# Designing a minibinder for ribosomal protein eL18

The target is eL18, a protein of the large ribosomal subunit. The site combines a short exposed strand, neighbouring helices and loops, and several lysines and arginines.

Target sequence: MPAPTGPTNPLLSKQIEELRRRGHMESSPFMLKLADELSRPERIRRDVDISRIERFVEKGETVVVPGKLLGDGIITKPVTIAAFSASATAKQKVEKAGGKVISIDELLKMNPKGSGVKIIG

Starting 68-residue binder: QRHLRAEARYTIRRDGRTYRSSVFGNYEDGEVHFVYYEDYDDDDDDEVAREFRRLARRFKREFRRLLQ

Predicted structure:
Amino acid sequence: MPAPTGPTNPLLSKQIEELRRRGHMESSPFMLKLADELSRPERIRRDVDISRIERFVEKGETVVVPGKLLGDGIITKPVTIAAFSASATAKQKVEKAGGKVISIDELLKMNPKGSGVKIIG
Amino acid sequence: QRHLRAEARYTIRRDGRTYRSSVFGNYEDGEVHFVYYEDYDDDDDDEVAREFRRLARRFKREFRRLLQ
């Protein structure tokens, strides 16, 4: 039985479908991996807060959260974070540190192959 | 036709916690791309993070060597 009940959000479902379509069309394992991570049932996906980002990344790196970015914690490094969604608090803290929060679509325009990108799950 | 794809998956178990990391390499038409995946259970251990970075560097060196 496919996991048809994992993503019930139509925006999430659309994102997953587009990632799979483009991942196959462009032969991009990066896009396919993102689709797989977003397809996990919500109750087993961990939300990622900015404190986890601060511990994992070096300044200037780009990361993608295949899910929701939350604003708990402190971030001091200027990093680019792509997420399916992000809290207003997370966006404010990341921008205050000199980084930015972007959408997955924006990330793919800049870096469709995911070169150098860290997927934080 | 020069294509090379490889993935290395690493698991470190320490103090009852499981830490996972992987590096995927993709070479196509003269371009090399590495993507990193990191999934840690709870609080990070700086030593584990350093070890995963060391392993990723080794994987990238070997991947590039295969292209020579």

The binder's third strand pairs with the backbone of the target's Gly116 to Gly121. Each mutant is compared with the working design, the best one so far. All structures and binding effects here are computed, and none has been tested experimentally.

## The binder's sheet

What do R5Q and F24D do together? Binder Arg5 hydrogen-bonds to the backbone of target Ser27, and binder Phe24 rests against target Pro29.

Result: The modelled interaction gets weaker, with no reliable placement for the binder. A charged aspartate probably suits the proline ring poorly, though either replacement could be responsible.

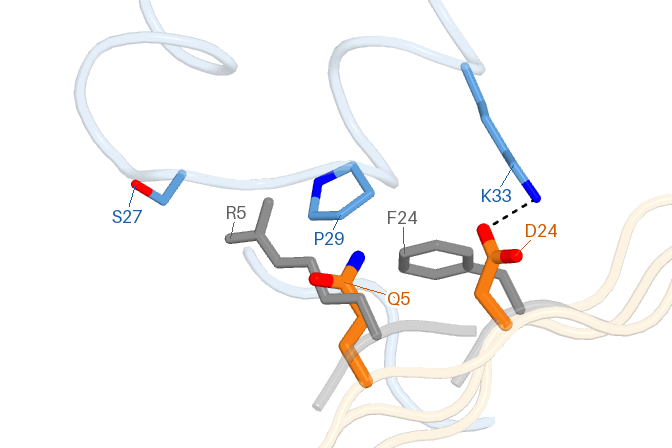
R5Q and F24D near target Ser27, Pro29 and Lys33, with old side chains gray, new ones orange and target residues blue. Only one of the repeated predictions is pictured each time, with dashes for its possible hydrogen bonds; a bond that most other predictions lack is treated as absent in the text.

How about Y37G with D41E? Binder Tyr37 lies against target Lys33, Glu37 and Ile119, while binder Asp41 only grazes target Arg46.

Result: This mutant is a poorer predicted binder, and its position is uncertain. Glycine likely gives up both packing and strand stability, but its effect isn't isolated.

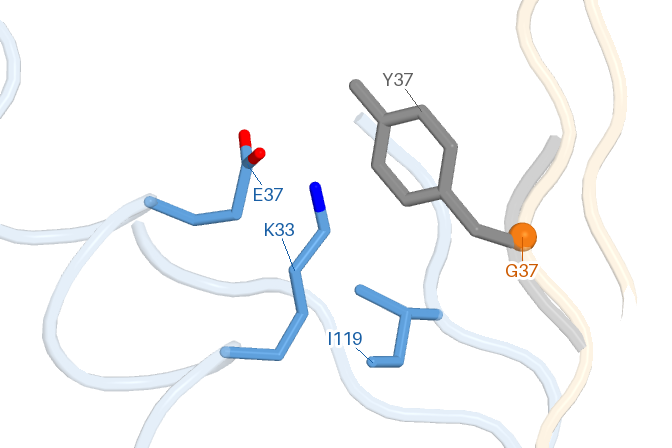
Y37G overlaid on the earlier pose, with target Lys33, Glu37 and Ile119.

What if Y37W comes with F34L? Besides Tyr37, this changes binder Phe34, whose backbone bonds to target Gly116.

Result: The pair is predicted to be damaging, and no convincing complex forms. Tryptophan may fit the tyrosine's space badly, or leucine may unsettle the strand.

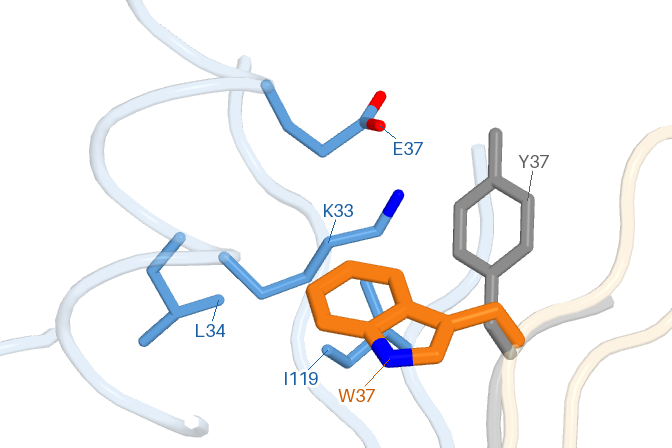
Y37W overlaid on the earlier pose, with target Lys33, Leu34, Glu37 and Ile119.

## The flanking loops and their neighbours

What happens with F24L and D44I? Binder Phe24 contacts target Pro29, and binder Asp44, in the acidic loop after the third strand, forms a salt bridge with target Arg55.

Result: The modelled interaction gets stronger, and this becomes the working design. Leu24 keeps the proline contact, while Ile44 packs against target Phe56. That hydrophobic contact may outweigh an exposed salt bridge, although the two replacements share the credit.

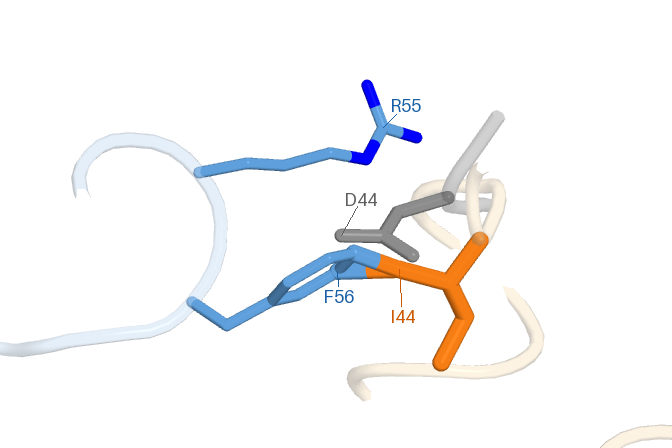
D44I beside target Arg55 and Phe56.

Does E28D matter? Binder Glu28, in the loop before the third strand, pairs with target Lys113.

Result: The mutant is a much poorer predicted binder. The shorter Asp28 still makes the salt bridge, so the contacts don't explain the drop.

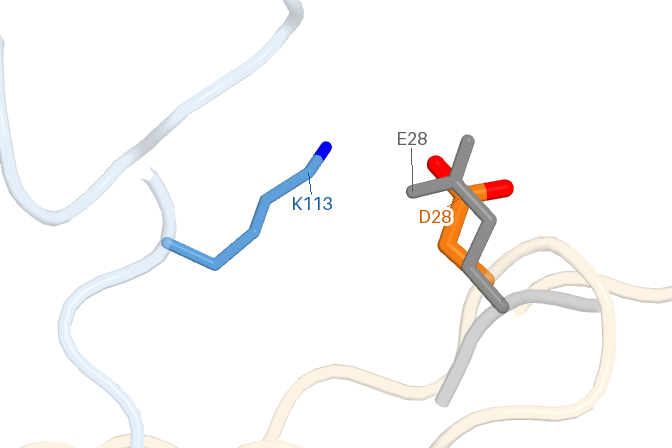
E28D beside target Lys113.

And E28D together with F52L? Glu28 again starts out paired with target Lys113, while Phe52, in the binder's helix, has no lasting target contact.

Result: This combination is predicted to be advantageous, and both replacements are kept. Asp28 holds its salt bridge and Leu52 stays off the target. Binder Glu7 gains a salt bridge to target Lys33, though binder Arg9 also nears that like charge. Only F52L separates this mutant from the previous one, so it may act indirectly, through the binder's own packing.

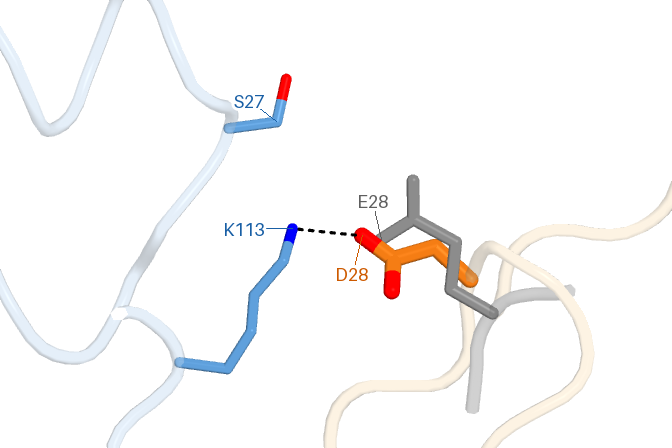
E28D with target Ser27 and Lys113.

What about D42Y and D43S? Binder Asp42 makes a salt bridge to target Arg52 and a backbone hydrogen bond to target Arg55, which binder Asp43 just brushes.

Result: The modelled interaction gets much weaker, with no dependable pose. Removing two negative charges beside these arginines is a plausible cause.

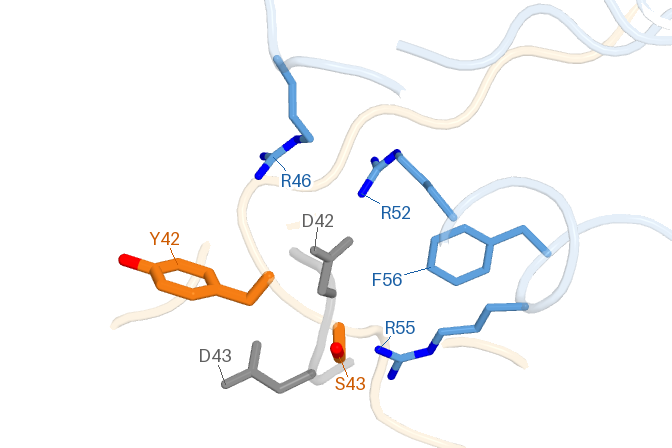
D42Y and D43S overlaid on the earlier pose, with target Arg46, Arg52, Arg55 and Phe56.

How do N26E and H33R fare? Binder Asn26 sits against target Pro29. Binder His33 packs against target Lys113 and Ser115, hydrogen-bonding to the serine.

Result: They are predicted to be very damaging, leaving the docking unresolved. Arginine may be repelled by Lys113, and glutamate may sit badly against the proline.

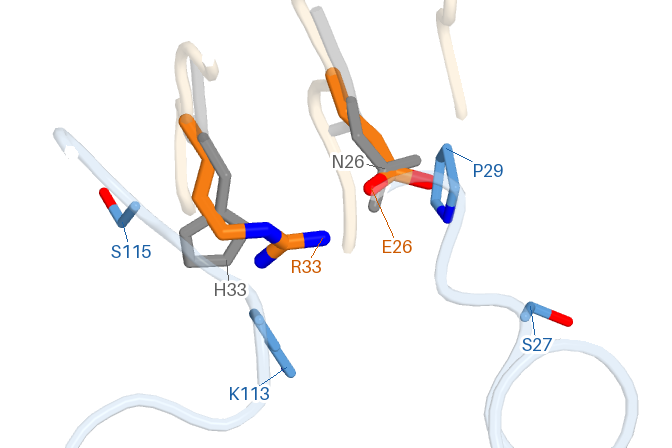
H33R and N26E with target Ser27, Pro29, Lys113 and Ser115.

What follows from restoring two starting residues with D28E and I44D? Binder Asp28 pairs with target Lys113, and binder Ile44 leans on target Phe56.

Result: Predicted binding falls sharply, and the binder finds no clear placement. Losing the phenylalanine contact could explain this, but position 28 may also contribute.

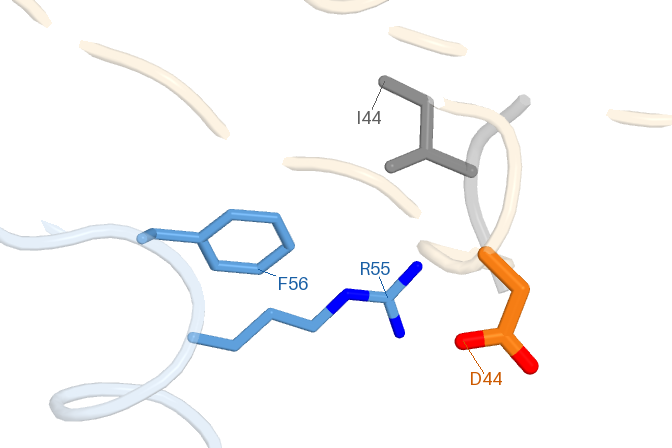
I44D overlaid on the earlier pose, with target Arg55 and Phe56.

## Facing target Pro29 and Lys33

What does Y37I do alone? Binder Tyr37 spans target Lys33, Glu37 and Ile119.

Result: The mutant is a far poorer predicted binder, without a trustworthy pose. Isoleucine suits strands but lacks tyrosine's reach and hydroxyl. Given the glycine and tryptophan mutants too, this spot seems to prefer tyrosine's particular shape and polarity.

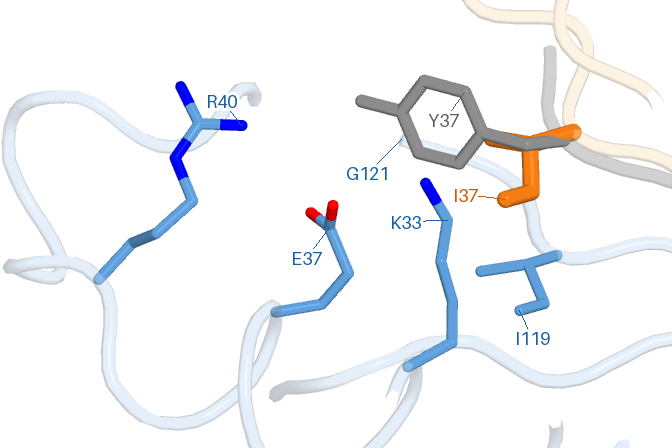
Y37I overlaid on the earlier pose, with target Lys33, Glu37, Arg40, Ile119 and Gly121.

What is the effect of E7I? Binder Glu7, on the first strand, forms a salt bridge with target Lys33.

Result: The modelled interaction weakens greatly. Ile7 makes no stable contact, and binder Asp39 loses its salt bridge to target Arg46. Binder Tyr37 gains a hydrogen bond to target Glu37 and binder Arg9 no longer crowds Lys33, but these apparently cannot make up for the lost charge pairs.

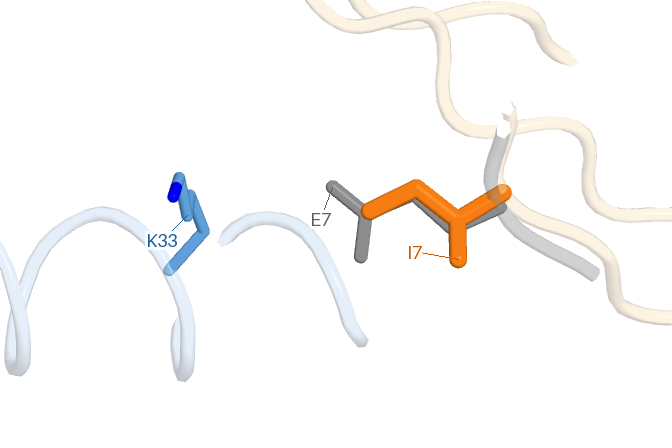
E7I beside target Lys33.

What about N26E by itself? Binder Asn26 touches target Pro29.

Result: It is predicted to be severely damaging, and no credible arrangement emerges. A longer, charged side chain probably fits poorly against the ring. This alone could account for the earlier result with H33R.

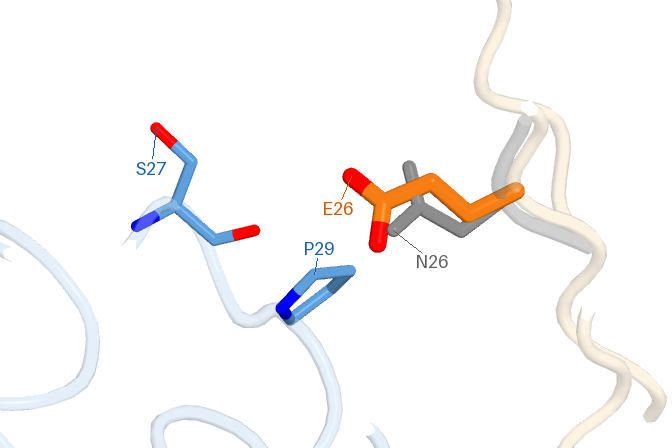
N26E overlaid on the earlier pose, with target Ser27 and Pro29.

## Around target Arg46 and Phe56

How does D41P fare? In the working design, binder Asp41 forms a salt bridge with target Arg46.

Result: The mutant is a better predicted binder and is carried forward. Pro41 only skims target Arg46, Arg52 and Phe56, and binder Arg53 now lies near the like charge of target Lys118. These contacts don't explain the gain; proline may stiffen the loop in a useful shape.

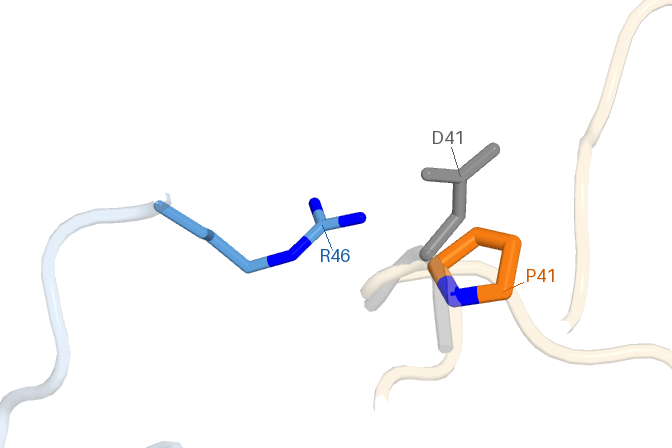
D41P beside target Arg46.

What do S21L and A49I bring? Neither Ser21, on the binder's second strand, nor Ala49, in its helix, contacts the target consistently.

Result: The modelled interaction becomes much weaker. Leu21 stays clear of the target and Ile49 scarcely reaches target Phe56. Binder Tyr37 gains contact with target Gly121, and binder Tyr40 and Asp42 with target Arg46, so the contacts offer no explanation. The added bulk might strain the fold.

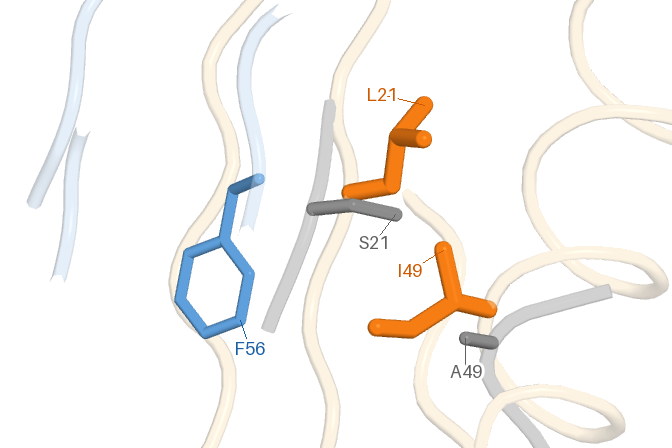
A49I and S21L, with target Phe56.

## The binder's second strand

What happens with L24Y and G25A? Binder Leu24 packs against target Pro29, while binder Gly25 has no regular partner on the target.

Result: The pair is predicted to be highly damaging. Tyr24 still meets Pro29 and Ala25 adds no contact, but binder Arg5 and Asn26 lose the proline, and binder Glu7 loses target Lys33. Either larger side chain could be displacing the sheet.

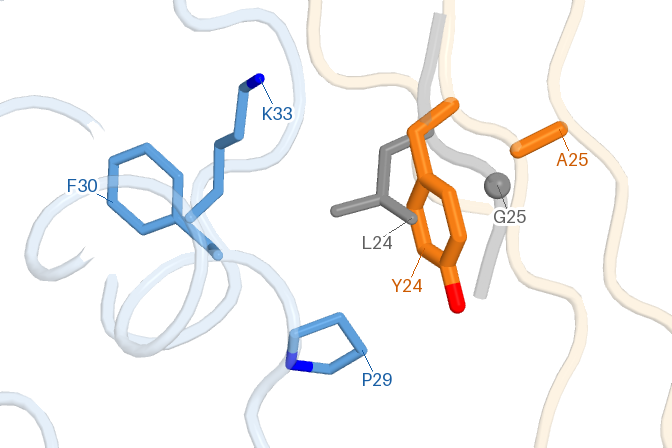
L24Y and G25A with target Pro29, Phe30 and Lys33.

And L24Y with N26S? Binder Leu24 and Asn26 both rest on target Pro29.

Result: This is a much poorer predicted binder. Tyr24 keeps its contact, Ser26 loses it, and binder Glu7 again parts from target Lys33. That shared loss points toward the tyrosine, though it is never tested alone.

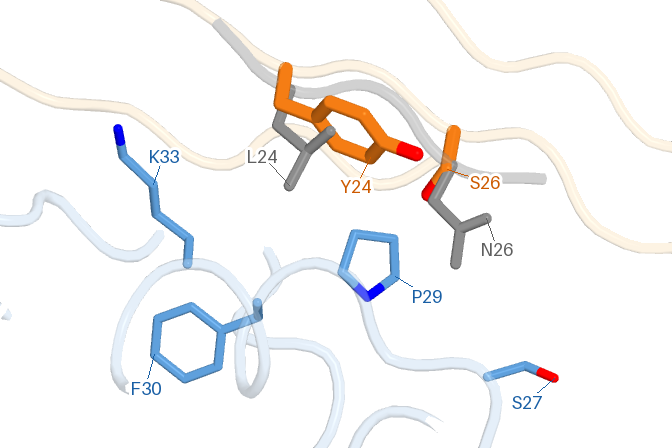
L24Y and N26S with target Ser27, Pro29, Phe30 and Lys33.

## What eL18 wants from a binder

The best design carries F24L, E28D, D41P, D44I and F52L. It is a far better predicted binder than the start, with a confidently modelled interface.

Final sequence: QRHLRAEARYTIRRDGRTYRSSVLGNYDDGEVHFVYYEDYPDDIDDEVARELRRLARRFKREFRRLLQ

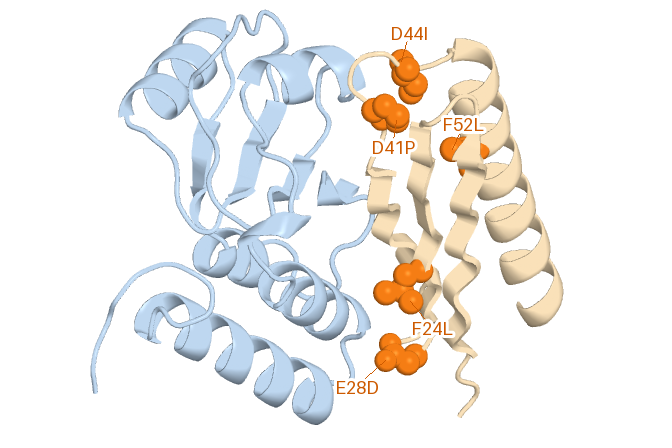
The whole final complex, with the target pale blue, the binder pale orange and side chains that differ from the start as orange spheres.

The predictions favor a binder strand that pairs with target Gly116 to Gly121, with Val35 against target Phe30 and Ile119 and a tyrosine at binder position 37. Around it, acidic side chains meet the target's positive charges: binder Glu7 with Lys33, Asp28 with Lys113, Glu38 with Lys118, and Asp39 and Asp42 with the arginine patch.

They also favor binder Leu24 and neutral Asn26 against target Pro29, and binder Tyr40 and Ile44 against target Phe56. Binder Pro41 and Leu52 seem to help indirectly, and Asp28 is favored only alongside Leu52.

The models argue against replacing binder Tyr37, putting acidic residues against target Pro29, or stripping the charge from binder positions 7 and 42. Extra bulk on the second strand also looks risky, though that evidence comes only from paired replacements.